# Antibody substitutions against a Leptospira helix-turn-helix protein

A binding site made of helices and short loops poses a mixed chemical problem. On this DNA-binding helix-turn-helix protein from Leptospira, small and hydrophobic side chains lie among amides, charges and exposed backbone, so an antibody Fv must cover nonpolar surface while supplying partners for the polar groups it buries. All structures and binding effects here were computed, and none has been checked by experiment.

Target: MTHIHQVDISIPGESGKWKENMAIKKETIDRAIERRQHCLDTSESDRLLLIDYIREFVDSKRGNQRLLTNASGVPESRISNLIRGTGRPPGIESIVALAKIIQNLHKE

Starting Fv: VH: QVQLKESGPGLVAPSQSLSITCTVSGFSLTDYNVHWVRQPPGKGLEWLGVIFLIGNTSYNSALMSRLSINRDNSKSQVFLKLNSLQTDDTAIYYCARPEFKPRPTILYWGQGTLVTVSA VL: DIQMTQSPASLSASVGETVTITCRASENIDDWLAWYQHKQGKSPQLLVYNADSLAEGVPSRFSGSGSGTQFSLKINSLQPEDFGSYYCQHGWNFPYTFGGGTKLEIK

In silico complex, binder last:
Amino acid sequence: MTHIHQVDISIPGESGKWKENMAIKKETIDRAIERRQHCLDTSESDRLLLIDYIREFVDSKRGNQRLLTNASGVPESRISNLIRGTGRPPGIESIVALAKIIQNLHKE
Amino acid sequence: QVQLKESGPGLVAPSQSLSITCTVSGFSLTDYNVHWVRQPPGKGLEWLGVIFLIGNTSYNSALMSRLSINRDNSKSQVFLKLNSLQTDDTAIYYCARPEFKPRPTILYWGQGTLVTVSA
Amino acid sequence: DIQMTQSPASLSASVGETVTITCRASENIDDWLAWYQHKQGKSPQLLVYNADSLAEGVPSRFSGSGSGTQFSLKINSLQPEDFGSYYCQHGWNFPYTFGGGTKLEIK
Repeated sequence: MTHIHQVDISIPGESGKWKENMAIKKETIDRAIERRQHCLDTSESDRLLLIDYIREFVDSKRGNQRLLTNASGVPESRISNLIRGTGRPPGIESIVALAKIIQNLHKE
Repeated sequence: QVQLKESGPGLVAPSQSLSITCTVSGFSLTDYNVHWVRQPPGKGLEWLGVIFLIGNTSYNSALMSRLSINRDNSKSQVFLKLNSLQTDDTAIYYCARPEFKPRPTILYWGQGTLVTVSA
Repeated sequence: DIQMTQSPASLSASVGETVTITCRASENIDDWLAWYQHKQGKSPQLLVYNADSLAEGVPSRFSGSGSGTQFSLKINSLQPEDFGSYYCQHGWNFPYTFGGGTKLEIK
């Protein structure tokens, strides 16, 4: 189908406005649900991966847990709970921050 | 490249509140902590507090009832607020950023801003 | 909270001399100690971290030592640009605290 002027002749005001409003609202909700569902689906595997990363760092050298506490403000007891899988661990935002700190320590 | 710059009111009356803005560049506030330190005239450095990359804070014990630190990550700004000012709150106020490697140590300092608390 | 006791409070020395400033922590901080230089009209500058590691760009005439509760900053062959104030600071836990400072005057 070649390019045609029919797009110009369409009833753009009423029809285009109605269609855009309906499509944007529905697609906005659907995409928000899809993004949140994807986050839910990957959440546990990512969390376990980051916990393993943090554990390896803490276990690699005495004093690394204190380093993470000092850098992040996450209490040592919460880091211990995270690594052992016991008690009250830090939340996901703190886990991400701990991982970012470790990554920065390895940059050259 | 890493820069911090304090902007404060200059002169403030006692019993009022002090607000200082630290504007940062060359790094993200979600990746680094920002500390506040002050020096009263003729006296030593005094650590005031820190806002961590995750947004929680820790404060100087003597000042914590009057002190708060907040931030706006999208504007690259950190805010210091000190309430119920007294004349001995007159000081040069610094914001500063640590380097984490090999461990957290304050490395980059702003130029400082003088705040005078006077009736 | 951990108190940092710094001595002497002031010190006069001649160019070429060696000076030592000391800092005592009220509890064990292992090697979580930093030293800063603060010259009038300028921002503080990191000299030493981890008790004995020189920060980038700091002349080798500066050296730090100590661990636990006792720490020293030594300046060999003092230069005119070394005048100013010096502060120790612990990073062991929060709150951080500074020592009271040492004002170094060159004679």

Numbering is sequential along each chain. Antibody residues are marked VH or VL, and unmarked residues belong to the target. Initially, VL met Arg66, Leu67 and Asn70, while VH covered the stretch from Leu67 to Gly73 and the helix carrying Ala97, Lys100 and Ile101. Each variant was compared with the working design, the best up to that point.

## VH Pro104→Glu

VH Pro104→Glu had an essentially neutral predicted effect and was not kept. The CDR-H3 proline had rested against Leu67, Asn70 and Ala71, whereas glutamate reached only Ala71. A new contact between VH Phe100 and Asn104 may have offset some of the loss.

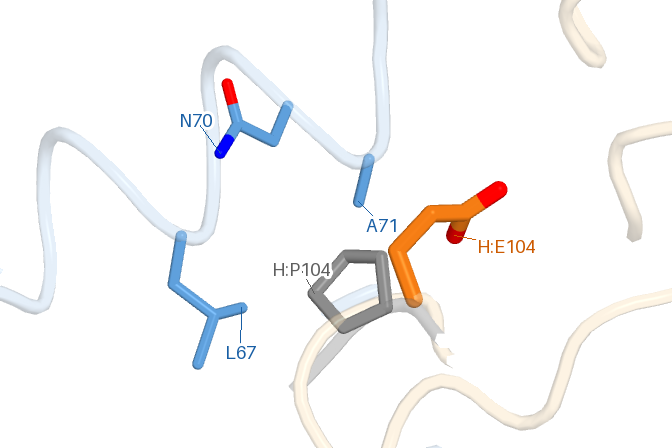
VH Pro104→Glu beside Leu67, Asn70 and Ala71, with the old side chain gray, the new one orange and target residues blue. Throughout, dashed lines are the polar contacts of just the one model drawn; the description keeps to bonds found in a majority of the models.

## VH Phe52→Thr

The predicted effect of VH Phe52→Thr was strongly negative. This CDR-H2 ring had lain over Ser72 and Gly73, and with threonine the complex could not be modelled reliably. A short, branched side chain probably cannot replace a flat face against such small residues.

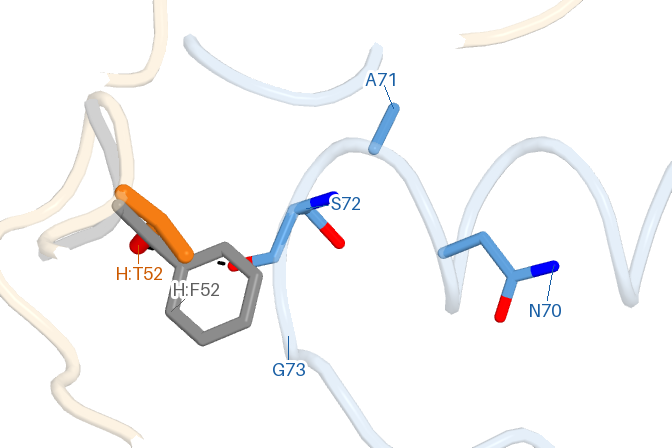
VH Phe52→Thr with Asn70, Ala71, Ser72 and Gly73.

## VL Phe94→Tyr

VL Phe94→Tyr had a positive predicted effect and entered the working design. The CDR-L3 ring stayed against Asn70 and now hydrogen-bonded to both its side chain and backbone, so the hydroxyl apparently satisfied polar groups that phenylalanine could only cover. VH Tyr32 also gained a hydrogen bond to Asn104.

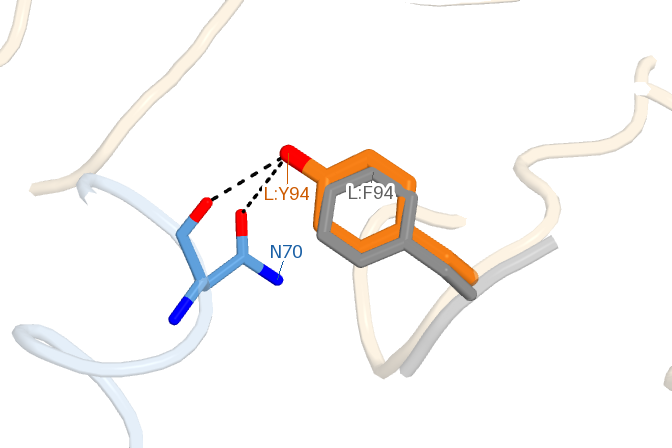
VL Phe94→Tyr beside Asn70.

## VH Asp31→Gly

For VH Asp31→Gly, the predicted effect was negative. The CDR-H1 aspartate had formed a salt bridge with Lys100, while glycine merely grazed Asn104. The hydrogen bond from the VH Thr30 backbone to Lys100 also disappeared, suggesting that the carboxylate helped hold the lysine against the loop.

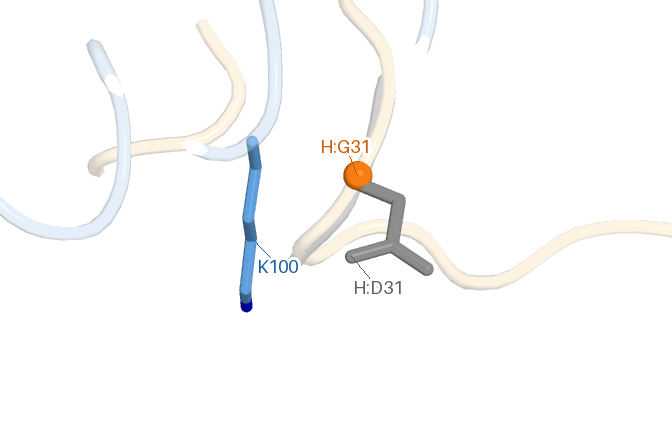
VH Asp31→Gly beside Lys100.

## VH Pro104→Leu

VH Pro104→Leu was negative in its predicted effect, although leucine touched Leu67, Asn70 and Ala71 just as proline had. Nearby, VH Lys101 lost its hydrogen bond to the Lys107 backbone and VH Arg103 left Leu67. The cost may have come from rearranging the loop.

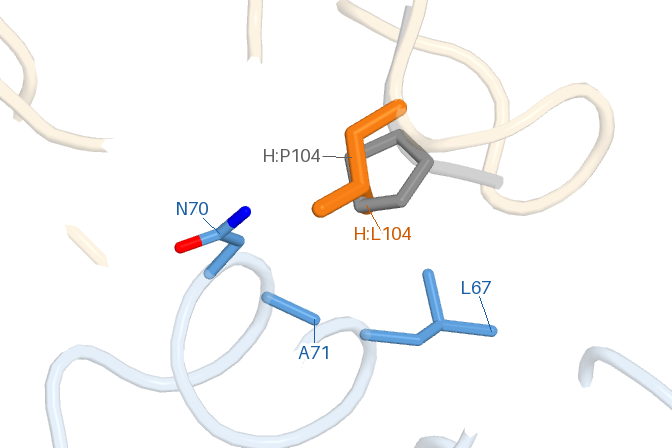
VH Pro104→Leu with Leu67, Asn70 and Ala71.

## VL Tyr96→Phe

Removing a hydroxyl with VL Tyr96→Phe gave a negative predicted effect. The CDR-L3 tyrosine had touched and hydrogen-bonded to Asn70, but phenylalanine made no consistent target contact. The polar tip was probably what made this residue useful.

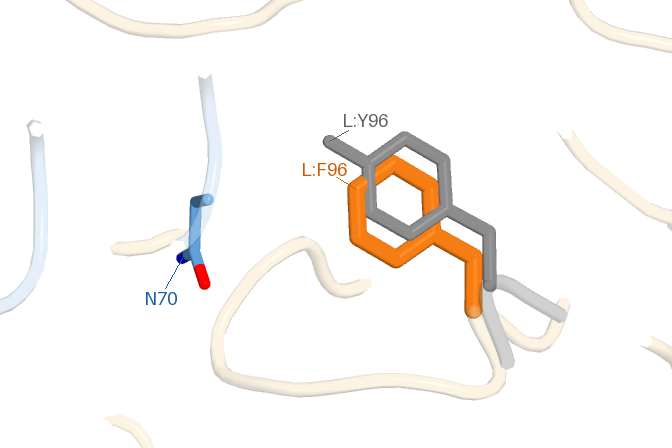
VL Tyr96→Phe beside Asn70.

## VH Ile54→Leu

The predicted effect of VH Ile54→Leu was positive, and the substitution was carried forward. Isoleucine in CDR-H2 had only skimmed Ser72, Val74, Glu93, Ser94 and Ala97, whereas leucine settled against the last three. Moving the branch farther from the backbone likely improved the fit to that helix. VH Asn56 also switched its hydrogen bond from the backbone of Gly73 to that of Ser72.

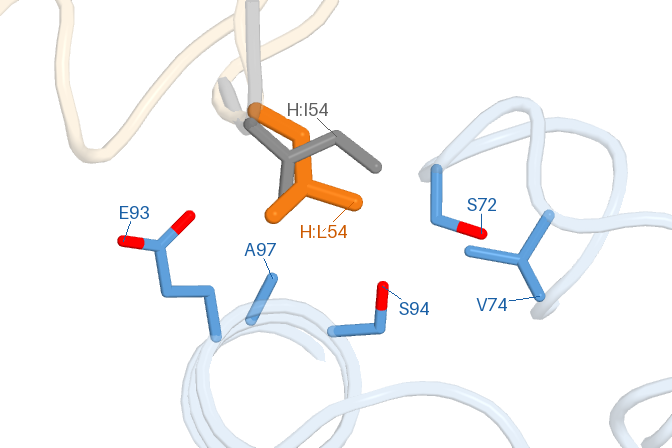
VH Ile54→Leu with Ser72, Val74, Glu93, Ser94 and Ala97.

## VH Thr30→Glu

VH Thr30→Glu produced a negative predicted effect. Threonine had hydrogen-bonded to Lys100 through its backbone, but glutamate lost that bond and formed no salt bridge, only brushing the lysine. Opposite charge was apparently of little use without suitable geometry.

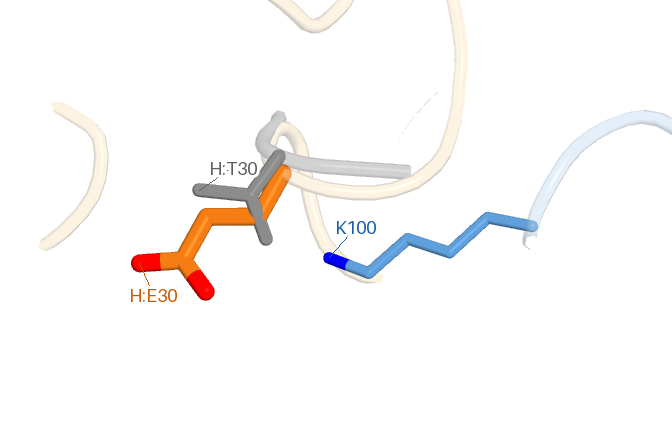
VH Thr30→Glu beside Lys100.

## VH Phe100→Val

With VH Phe100→Val, the predicted effect was negative. The CDR-H3 ring had spanned Ala71, Ile101, Asn104 and Leu105, bridging two helices. Valine retained Asn104 and Leu105 but seemed too short to reach the others, and VH Arg103 and VH Pro104 both lost Leu67.

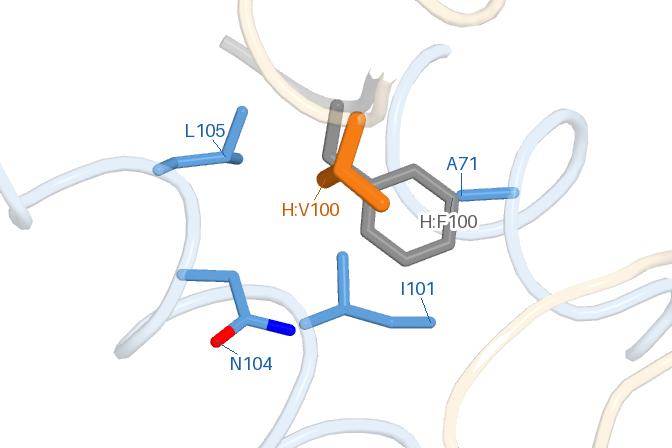
VH Phe100→Val with Ala71, Ile101, Asn104 and Leu105.

## VH Pro104→Tyr

A negative predicted effect followed VH Pro104→Tyr. Tyrosine kept proline's contacts with Asn70 and Ala71 but lost Leu67, as did VH Arg103, while VL Trp32 left Asn70. Extra bulk may disturb the neighbors here, although the tolerance of glutamate argued against a strict need for proline.

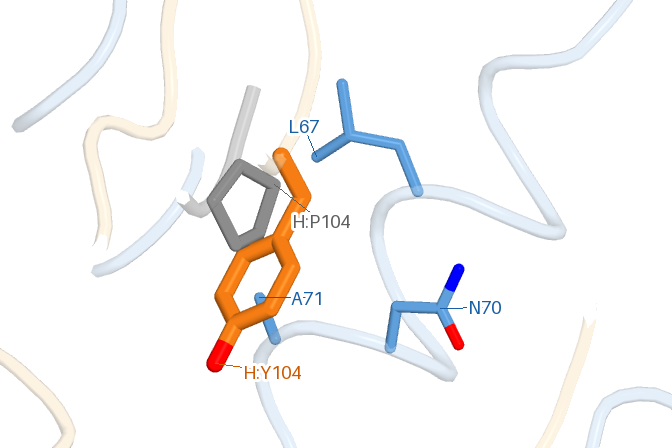
VH Pro104→Tyr with Leu67, Asn70 and Ala71.

## VL Trp92→Tyr

VL Trp92→Tyr left predicted binding about the same and was not retained. Like tryptophan, tyrosine lay against Arg66 and bonded to it through its own backbone. It added a side-chain hydrogen bond too, but such bonds can be worth little when they merely replace water.

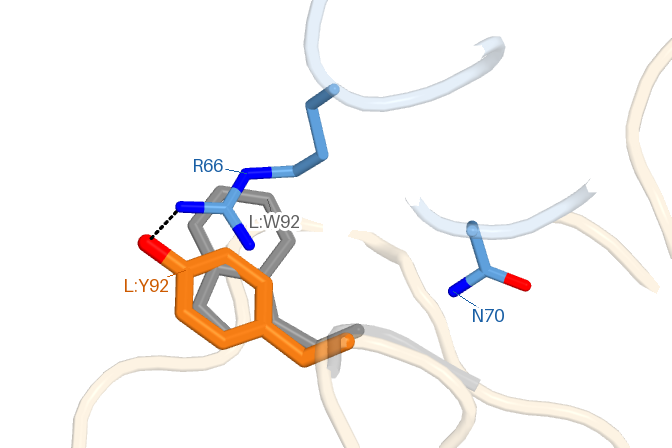
VL Trp92→Tyr with Arg66 and Asn70.

## VL Tyr96→Arg

For VL Tyr96→Arg, the predicted effect was positive, and arginine joined the working design. It preserved the hydrogen bond to Asn70 while giving up the ring's contact. The VL Trp92 backbone gained a bond to Asn70 and VH Tyr32 regained one to Asn104, though VL Tyr94 lost its bond to the Asn70 side chain. Taken with the phenylalanine variant, this suggested that hydrogen bonding mattered more here than aromaticity.

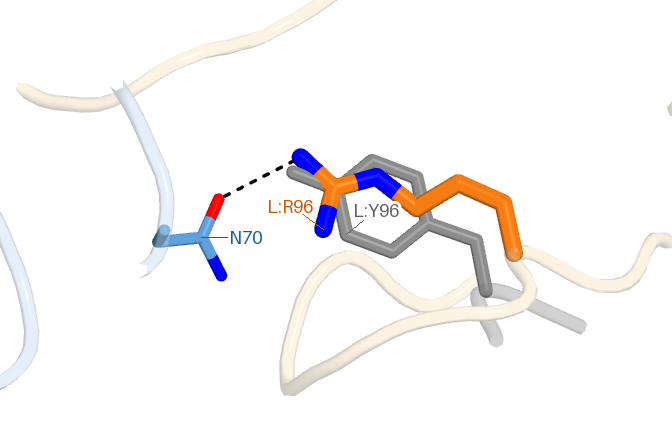
VL Tyr96→Arg beside Asn70.

## VH Phe52→Tyr

VH Phe52→Tyr had a strongly negative predicted effect. Both rings touched Ala71, Ser72 and Gly73, so local contacts did not explain the penalty. The hydroxyl may have been poorly accommodated, since distant contacts shifted: VH Tyr32 and VH Phe100 left Asn104, and VH Pro104 left Ala71.

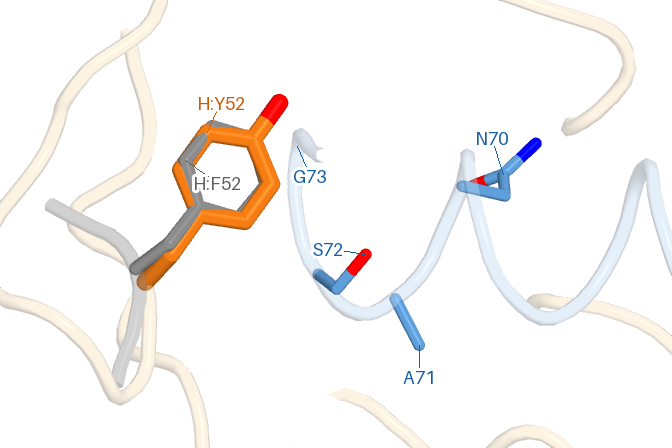
VH Phe52→Tyr with Asn70, Ala71, Ser72 and Gly73.

## VH Leu54→Phe

The predicted effect of VH Leu54→Phe was strongly negative. The ring kept Ser94 and Ala97 but exchanged Glu93 for Val74. The same distant contacts shifted as with VH Phe52→Tyr, suggesting that added bulk at either CDR-H2 position changed how the whole Fv sat.

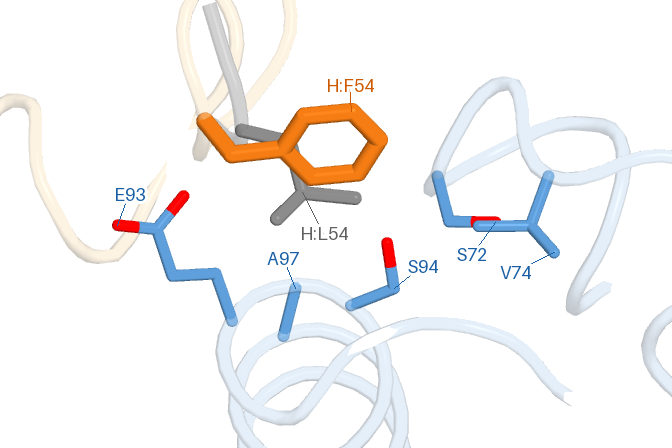
VH Leu54→Phe with Ser72, Val74, Glu93, Ser94 and Ala97.

## VH Leu107→Val

VH Leu107→Val was about neutral in its predicted effect, so leucine stayed. Neither side chain engaged the target persistently from this CDR-H3 position.

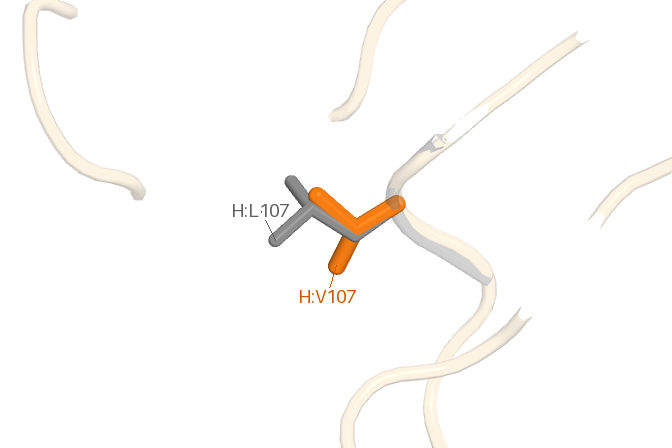
VH Leu107→Val, with no target residue near enough to be drawn.

## VH Lys101→Tyr

The substitution VH Lys101→Tyr gave a negative predicted effect. Both residues touched Leu105, but only lysine hydrogen-bonded to the Lys107 backbone. A flexible, positively charged side chain probably suits the target's C-terminal end, where it had met Glu108 in the starting design.

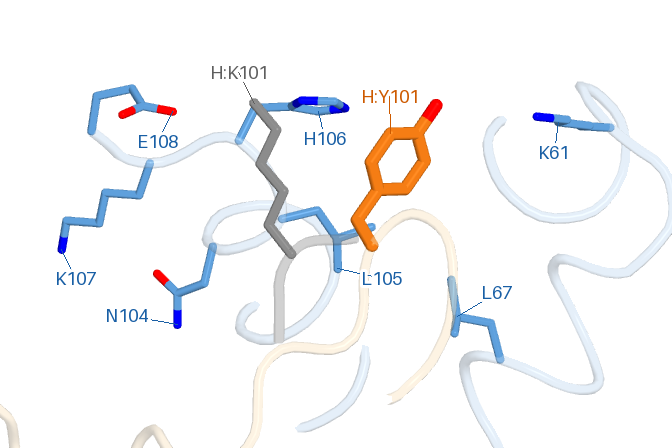
VH Lys101→Tyr with Lys61, Leu67, Asn104, Leu105, His106, Lys107 and Glu108.

## VH Asn56→Gly

VH Asn56→Gly made no appreciable predicted difference and was not adopted. Glycine gave up the hydrogen bond to the Ser72 backbone, while VH Leu53 gained contact with Ser72. That bond was either worth little or compensated.

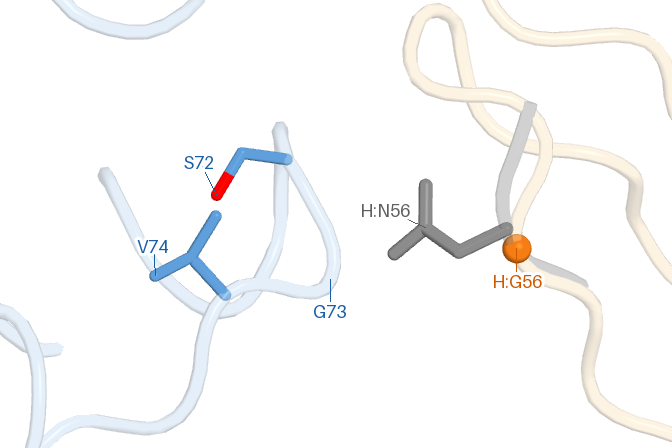
VH Asn56→Gly with Ser72, Gly73 and Val74.

## VH Leu53→Phe

For VH Leu53→Phe, the predicted effect was negative. Phenylalanine retained Ala97 and Ile101, but VH Thr30 and VH Asp31 lost their bonds to Lys100, and VH Tyr32 its bond to Asn104. The larger ring probably pushed CDR-H1 away from the helix.

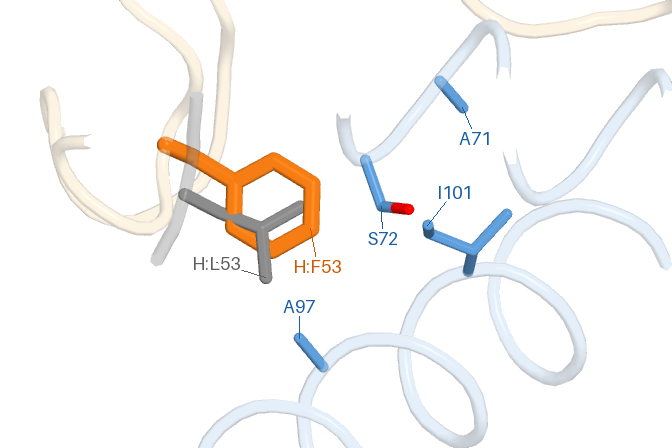
VH Leu53→Phe with Ala71, Ser72, Ala97 and Ile101.

## The resulting design

The best design combined VL Phe94→Tyr, VH Ile54→Leu and VL Tyr96→Arg. Its predicted binding was far better than that of the starting Fv, and its interface was modelled with confidence.

Final Fv: VH: QVQLKESGPGLVAPSQSLSITCTVSGFSLTDYNVHWVRQPPGKGLEWLGVIFLLGNTSYNSALMSRLSINRDNSKSQVFLKLNSLQTDDTAIYYCARPEFKPRPTILYWGQGTLVTVSA VL: DIQMTQSPASLSASVGETVTITCRASENIDDWLAWYQHKQGKSPQLLVYNADSLAEGVPSRFSGSGSGTQFSLKINSLQPEDFGSYYCQHGWNYPRTFGGGTKLEIK

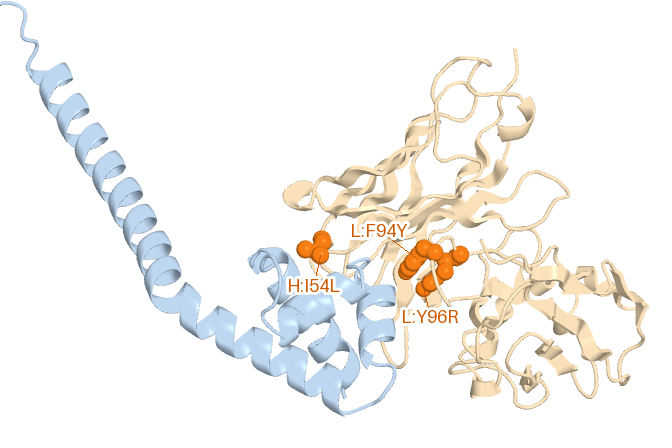
The final complex, with the target pale blue, the Fv pale orange and the substituted side chains as orange spheres.

## What the target wants from a binder

The predictions favored hydrogen bonding around Asn70, supplied by VL Tyr94, VL Arg96 and the CDR-L3 backbone, with either tryptophan or tyrosine at VL position 92 against Arg66. Over Ala71 to Gly73 and the neighboring helix, they favored closely sized hydrophobic residues: VH Phe52, VH Leu53, VH Leu54 and the bridging VH Phe100. Charged side chains were preferred at VH Asp31, opposite Lys100, and at VH Lys101, near the C-terminus.

The changes to avoid were extra bulk at VH positions 52 to 54, smaller replacements for either phenylalanine, leucine or tyrosine in place of VH Pro104, and loss of the polar contacts with Asn70, Lys100 or Lys107. VH positions 56 and 107 tolerated the smaller residues tried, but without predicted gain.